# Design review: a nanobody against a Synechococcus protein

The target is a putative conserved secreted protein from unclassified Synechococcus, possibly a single domain of it.

Target sequence: MKLFNFLSASAVVGAALFTSSSVEARPHLYTGVFGYSGNLEECIGGAKTLLKTNGFNKSLEVDKKERMAYVTAYHENEYMVVEIGCDQKLGVTYLAVSGLDNDTTYKIYSKLYGSEW

Starting nanobody, numbered sequentially along the chain: QVQLVESGGGSVQAGGSLRLSCAASGSTDSLEMMAWFRQAPGKGREGVAVINSKTNYADAVKGRFTISQDNAKNTLYLQMNSLKPEDTAMYYCAASNLKLIYITFIRENWFSYWGQGTQVTVSS

A model of the two together, with the target as the first chain:
Amino acid sequence: MKLFNFLSASAVVGAALFTSSSVEARPHLYTGVFGYSGNLEECIGGAKTLLKTNGFNKSLEVDKKERMAYVTAYHENEYMVVEIGCDQKLGVTYLAVSGLDNDTTYKIYSKLYGSEW
Amino acid sequence: QVQLVESGGGSVQAGGSLRLSCAASGSTDSLEMMAWFRQAPGKGREGVAVINSKTNYADAVKGRFTISQDNAKNTLYLQMNSLKPEDTAMYYCAASNLKLIYITFIRENWFSYWGQGTQVTVSS
Repeated sequence: MKLFNFLSASAVVGAALFTSSSVEARPHLYTGVFGYSGNLEECIGGAKTLLKTNGFNKSLEVDKKERMAYVTAYHENEYMVVEIGCDQKLGVTYLAVSGLDNDTTYKIYSKLYGSEW
Repeated sequence: QVQLVESGGGSVQAGGSLRLSCAASGSTDSLEMMAWFRQAPGKGREGVAVINSKTNYADAVKGRFTISQDNAKNTLYLQMNSLKPEDTAMYYCAASNLKLIYITFIRENWFSYWGQGTQVTVSS
């Protein structure tokens, strides 16, 4: 039982009731796309630095394909994950940020979106 | 949406100068970058210069062309000095809501809004 909202016995005289509830994971997702042209390794390196600088150090993974790469990491302190994709063929990068708390997720998304790297 | 109108094209002898202008109107507040492209007869359209928080140029025009912007008027400029016959082309203004991260060359597919073009002819 993770949460109590009301105490039933006190409801006769106005006491709070406590209930247990299941927590349903409802992650928020923010995405952005950027223009990119150049060396794939430089894009990967910039993405890794941006993520690490912003607290995304947990389980950092680079999945590299021929002309594409994905850099994915979890935040150290928040329930959040980020992925930055580098698509050298199409000449774009993308940013996806997901997390359980909307205000925190949007704040961090906005910081990453506005960063130059 | 966004409308772009180029002006300032014309004919000039090699070594001469021209200044192109591009007036942007409509929903310009969301624009993140603007650029000049050119297309010579029988060739593909190529990027010439782009401006966002910084500038980038095609190698063929570096040191001769300068891209600039007047944000108060939503006007893009291209100052073209030391013109060569090889600069003869239709010049297009382009704009995008797309932010740029890293640029080694200017890509046409970044741009959603295009002007009608203005002709530049450089005679030897």

All structures and effects described here are model predictions, and none has been checked by experiment.

## CDR2 and the central stretch of CDR3

The first design is S53Y/Y102R. The binder's Ser53, in CDR2, hydrogen-bonds to target Glu116. Its Tyr102, in CDR3, lies against target Tyr36, Gly38 and Glu42, and hydrogen-bonds to Glu42 and the Ser37 backbone. Predicted binding is weaker than that of the reference, initially the starting nanobody. The variant cannot be placed reliably, and either mutation could be responsible.

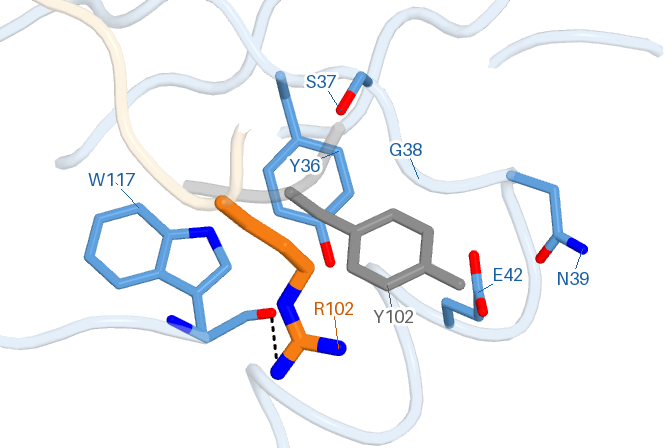
Y102R near target Tyr36, Ser37, Gly38 and Glu42, with the old side chain gray, the new one orange and target residues blue. Here and below, any dashes link polar atoms that lie close in one sampled model; only those that persist from model to model count as bonds in the text.

L98F enlarges a CDR3 leucine that rests on the target strand at Val33, Phe34 and Gly35. The prediction is a large setback. No dependable binding mode emerges, perhaps because a rigid ring fits this surface poorly.

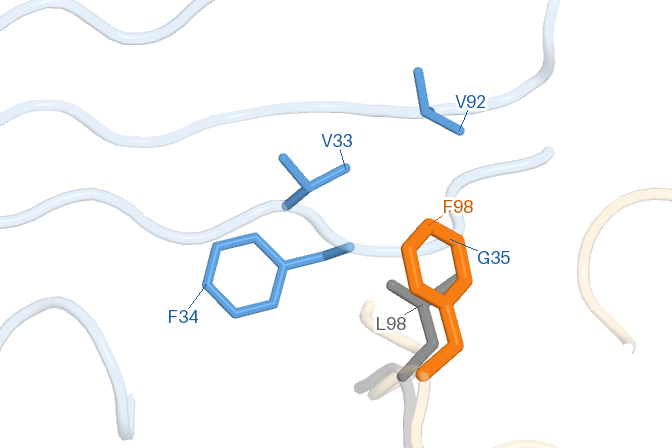
L98F beside target Val33, Phe34 and Gly35.

L98A shortens the same leucine to a methyl group. The change sharply decreases predicted affinity, again leaving the placement uncertain. Since both larger and smaller side chains fare badly, leucine's size and shape probably suit this patch.

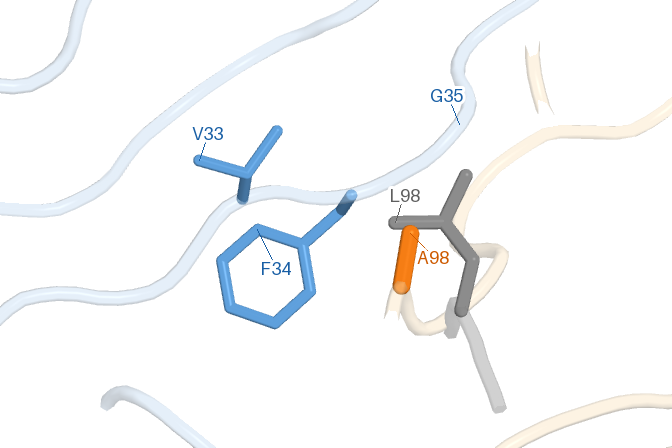
L98A with target Val33, Phe34 and Gly35.

I103P replaces a binder residue that only grazes target Ser37. The modelled complex is much less stable and has no well-defined arrangement. Proline removes a backbone NH and restricts torsion angles, so it may distort CDR3 even from a position with little contact.

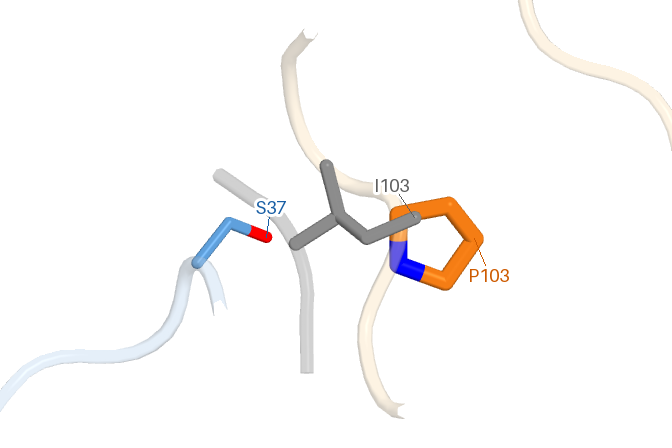
I103P near target Ser37.

K99Y/I103V trims that isoleucine and replaces binder Lys99, which leans on target Phe34 and Tyr113 and pairs its backbone with Gly35. This design is predicted to bind far worse than the reference. With no trustworthy structure, the effects of the two mutations cannot be separated.

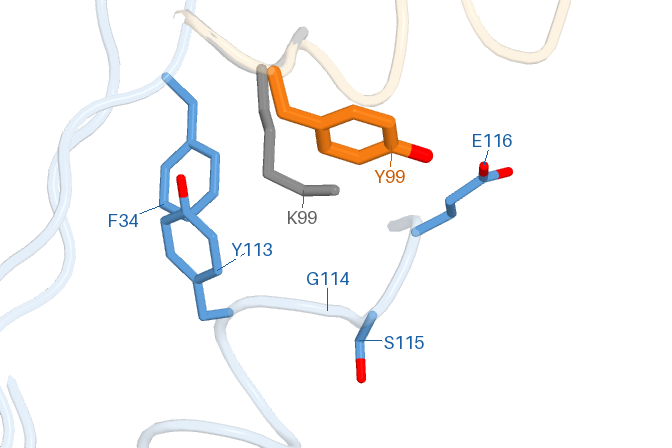
K99Y laid onto the earlier design's pose, near target Phe34, Tyr113 and Ser115.

L100G removes a binder side chain that sits against target Gly35. In the model it helps binding greatly, and it becomes the reference. Gly100 hardly meets the target, but binder Ile101 gains contact with target Tyr36 and Thr93, and binder Arg107 bonds to the target's Gln88 backbone. Binder Thr104 and Arg107 give up some contact with target Ser37. Less bulk or a freer backbone may let CDR3 settle better along the strand.

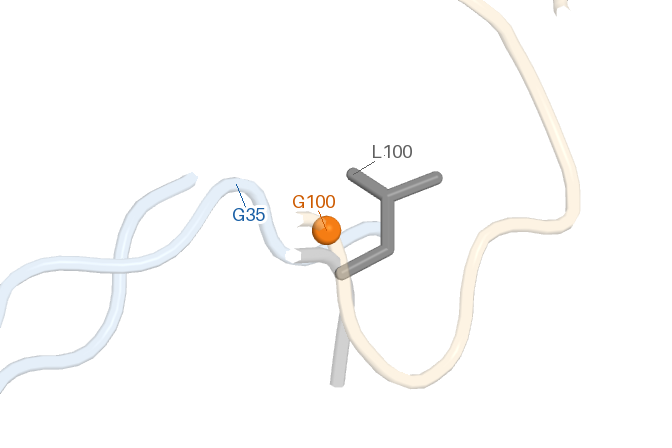
L100G opposite target Gly35.

## The surface around target Ser37 and Glu42

Y102K exchanges the binder tyrosine that bonds to target Ser37 and Glu42 for a lysine. Predicted binding is much weaker than the reference's. Lys102 forms no salt bridge with Glu42, instead pairing with the target's Gly35 backbone and contacting Tyr36, Glu116 and Trp117. Binder Ile101 also loses target Thr93, suggesting that the loop has slipped along the strand.

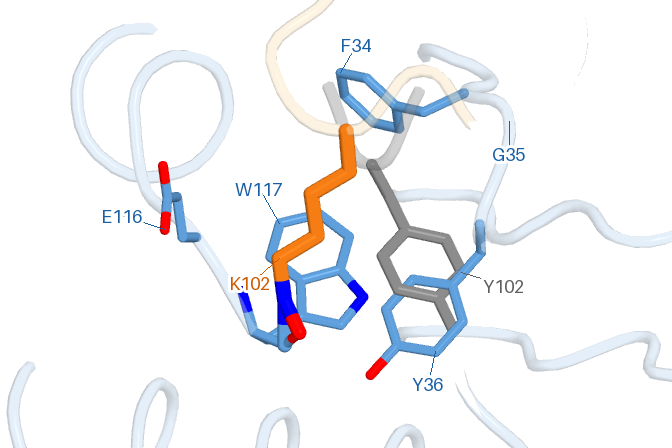
Y102K with target Gly35, Tyr36, Glu116 and Trp117, the old binder laid onto the new pose.

Y102F/I103L removes the binder hydroxyl that can bond to target Glu42 and reshapes the neighboring isoleucine, which skims target Gly35 to Ser37. The computed result is a setback. Both new residues keep similar positions, but the Glu42 hydrogen bond disappears, as does the bond from binder Arg107 to target Gln88. A ring beside Glu42 without a polar partner may be unfavorable, although Leu103 could also contribute.

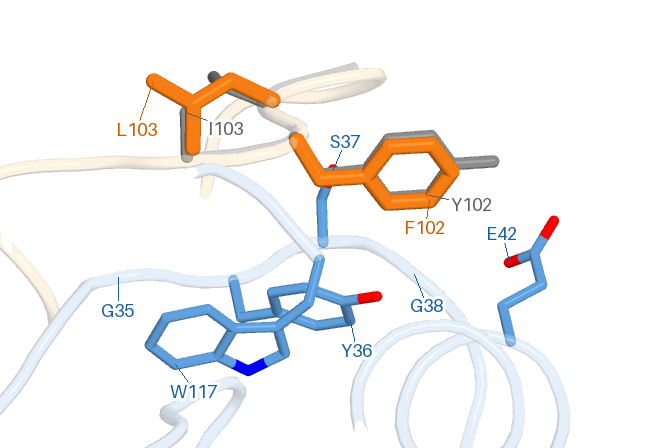
Y102F/I103L along target Gly35 to Gly38, with Glu42.

T104K changes a binder threonine whose backbone bonds to target Ser37. The mutation increases predicted affinity and joins L100G in the reference. Lys104 keeps that bond and adds a salt bridge to Glu42, on a target helix, while binder Trp110 gains contact with target Ser37. A long, positive side chain reaching the acid is the likely benefit.

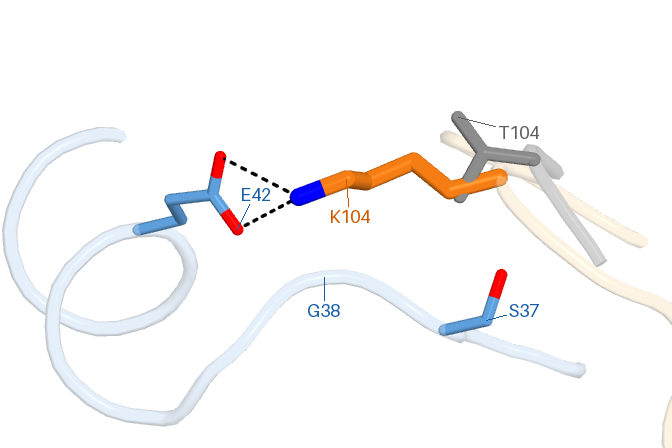
T104K with target Ser37, Gly38 and Glu42.

K104Y puts an aromatic ring in place of that salt-bridging lysine. The predicted complex is far less stable. Tyr104 covers target Ser37, Gly38 and Glu42 and hydrogen-bonds to the acid, while binder Tyr102 loses its Gly38 contact and Glu42 bond. The tyrosines seem to compete for one site, and the charge pairing is gone.

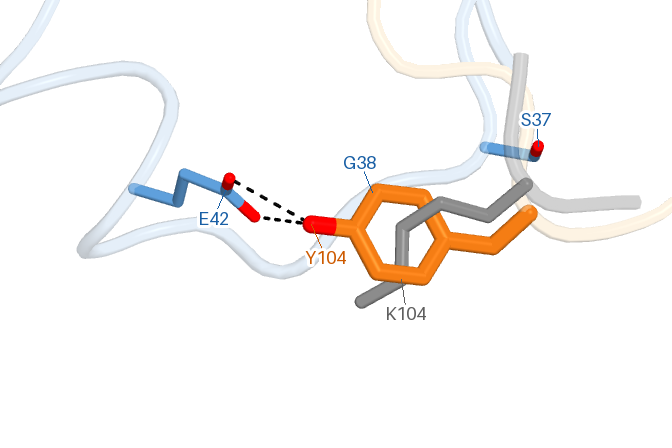
K104Y with target Ser37, Gly38 and Glu42.

I103N/F105L alters the lightly engaged binder Ile103 along with Phe105, which rests on target Ser37 and bonds to it through the backbone. Relative to the reference, it is expected to bind far worse. Its position on the target is unresolved, so contacts offer no explanation and neither mutation can be singled out.

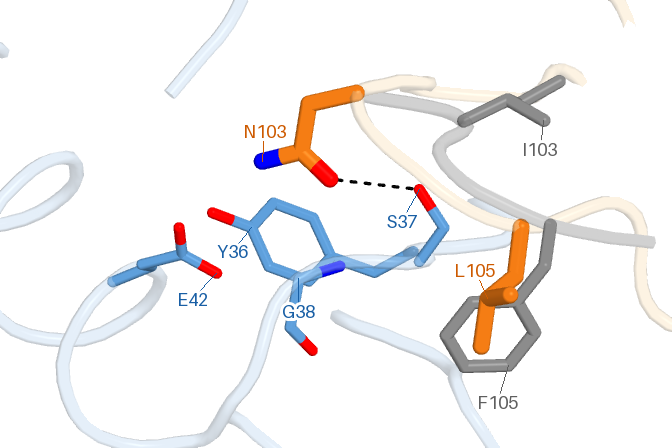
I103N/F105L near target Tyr36, Ser37 and Gly38.

## Contacts with target Lys89 to Gly91 and the adjacent strand

I103L/R107Y pairs a conservative change beside target Ser37 with replacement of binder Arg107, which touches target Gly91 and bonds to the Lys89 backbone. The pair appears to hurt modelled binding. Tyr107 lies against target Ser37, Leu90 and Gly91 without that bond, and Leu103 remains peripheral. The lost bond is a plausible cause, but I103L occurs in both this design and the earlier Y102F setback and is never tested alone.

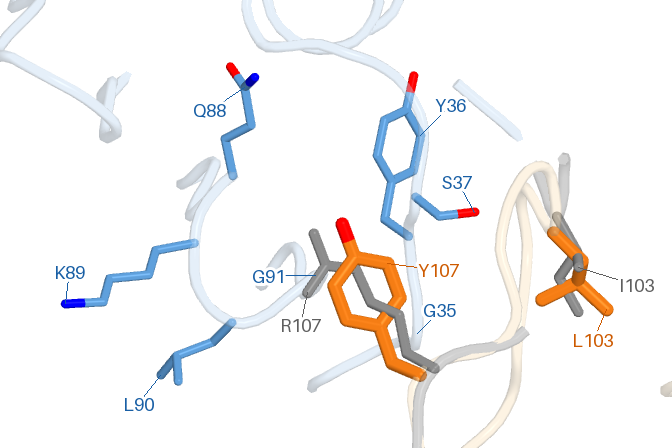
I103L/R107Y with target Ser37, Lys89, Leu90 and Gly91.

Y102G removes the binder ring that contacts target Tyr36, Gly38 and Glu42. Predicted binding is on par with the reference, which keeps its tyrosine. Gly102 forms backbone hydrogen bonds with target Ser37 and Gly38. These may offset the missing side chain, particularly now that binder Lys104 is available to engage Glu42. The tyrosine therefore looks dispensable in this background.

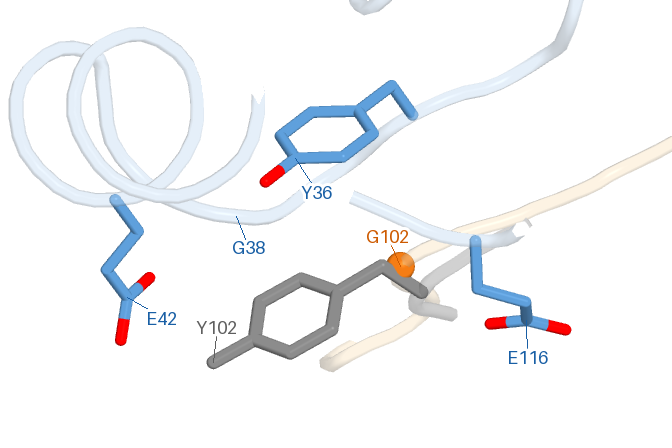
Y102G with target Tyr36, Gly38 and Glu42.

L98F/N109K revisits the binder leucine on target Val33 to Gly35 and replaces binder Asn109, which bonds to the target's Leu90 backbone. The prediction is a major setback. Phe98 touches the same residues as leucine, but Lys109 loses the bond and merely brushes target Lys89, a like charge. Binder Arg107 also loses its Lys89 bond, and binder Trp110 its Ser37 contact. L98F fared badly alone in the starting design, so the share due to N109K is unclear.

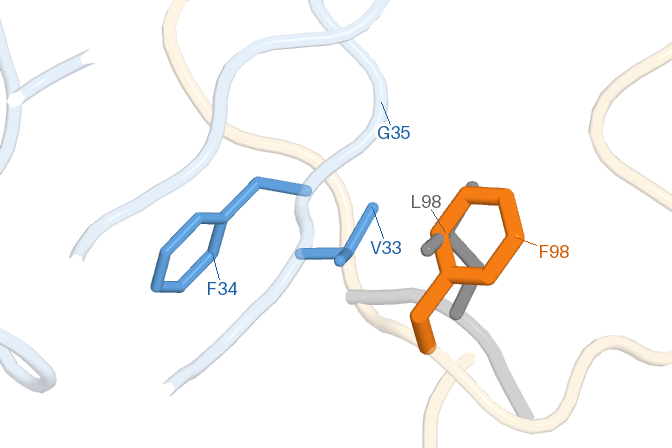
L98F against target Val33, Phe34 and Gly35.

## The surface between target Phe34 and Tyr113

K99Q neutralizes binder Lys99, which in the reference rests on target Phe34, pairs with the Gly35 backbone and bonds to the backbone of Tyr113, at the end of a helix. The change decreases predicted affinity. Gln99 keeps the strand contacts but loses the Tyr113 bond, and binder Trp110 leaves target Ser37. A new salt bridge from binder Lys54 to target Glu116 does not make up the difference. Glutamine may lack the necessary reach or charge.

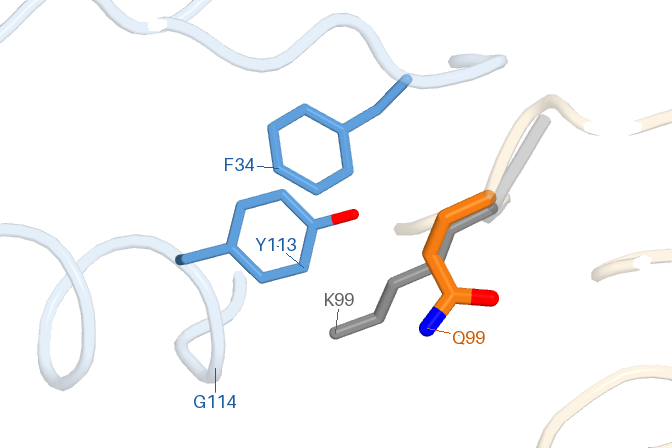
K99Q with target Phe34, Tyr113 and Gly114.

K99F offers a hydrophobic ring in place of the same lysine between target Phe34 and Tyr113. The modelled complex is less stable. Phe99 also keeps the strand contacts and loses the Tyr113 bond, suggesting that covering Phe34 is not enough.

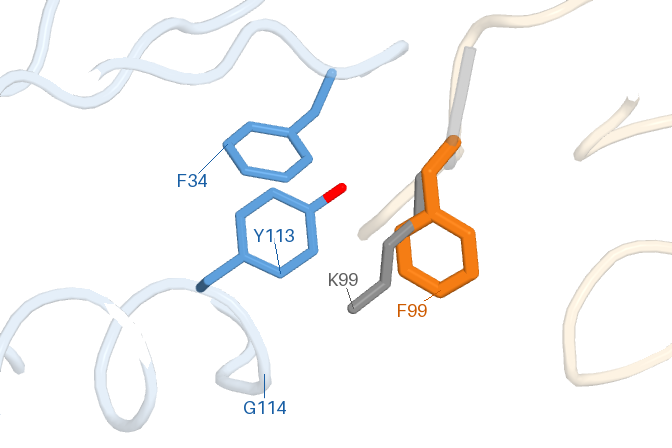
K99F with target Phe34, Tyr113 and Gly114.

N56H/K99R changes binder Asn56, a CDR2 residue with no persistent target contact, and lengthens the basic side chain that reaches target Tyr113. It is predicted to bind better than the reference and replaces it. Arg99 keeps the strand contacts and bonds to the target backbone at both Tyr113 and Ser115, while binder Arg107 regains contact with target Ser37. His56 makes no lasting contact either, so arginine's broader hydrogen bonding is the likelier explanation, though neither mutation is tested alone.

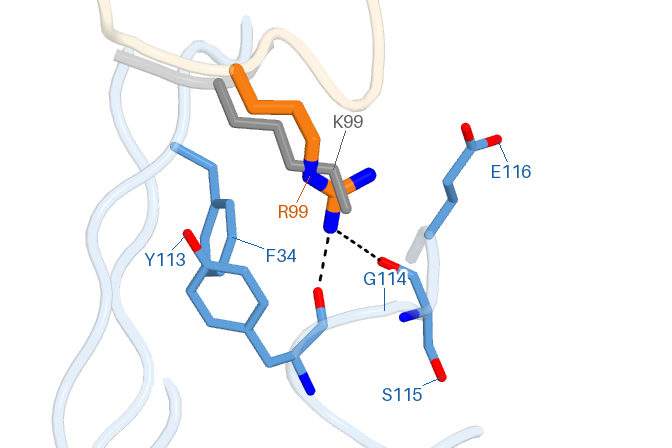
K99R with target Phe34, Tyr113, Ser115 and Glu116.

## The complete interface

The best design overall carries N56H/K99R/L100G/T104K. It is predicted to bind far better than the starting nanobody, and its interface is modelled with confidence.

Final sequence: QVQLVESGGGSVQAGGSLRLSCAASGSTDSLEMMAWFRQAPGKGREGVAVINSKTHYADAVKGRFTISQDNAKNTLYLQMNSLKPEDTAMYYCAASNLRGIYIKFIRENWFSYWGQGTQVTVSS

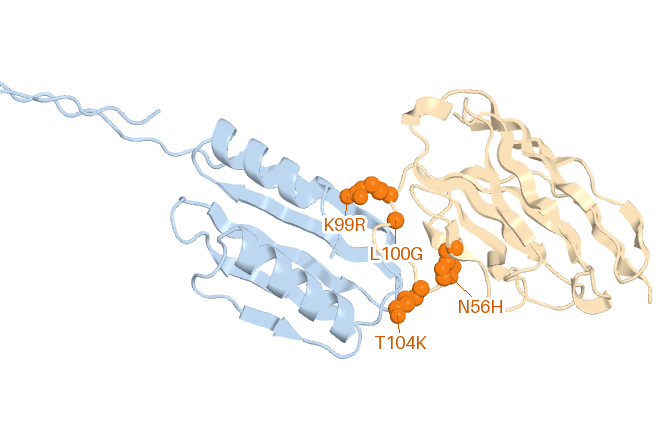
The final complex, with the target pale blue, the binder pale orange and side chains that differ from the start as orange spheres.

The predictions favor a CDR3 that runs along target Val33 to Gly38, with binder residues 99 and 101 pairing with the Gly35 backbone and residue 102 with that of Ser37. Along this stretch, they favor leucine at binder position 98 and glycine at 100. Binder Ile101, Phe105 and Trp110 supply further hydrophobic contact, though none is varied alone.

The model prefers long, basic side chains at two binder positions: 99, reaching the target backbone at Tyr113 and Ser115, and 104, pairing with target Glu42. Binder Arg107 and Asn109 bond to the target's Lys89 and Leu90 backbone and are worth keeping, although the evidence comes from paired mutations. Binder position 102 accepts tyrosine or, with Lys104 present, glycine.

In the binder, the predictions argue against phenylalanine or alanine at 98, glutamine or an aromatic residue at 99, lysine at 102, proline at 103 and tyrosine at 104.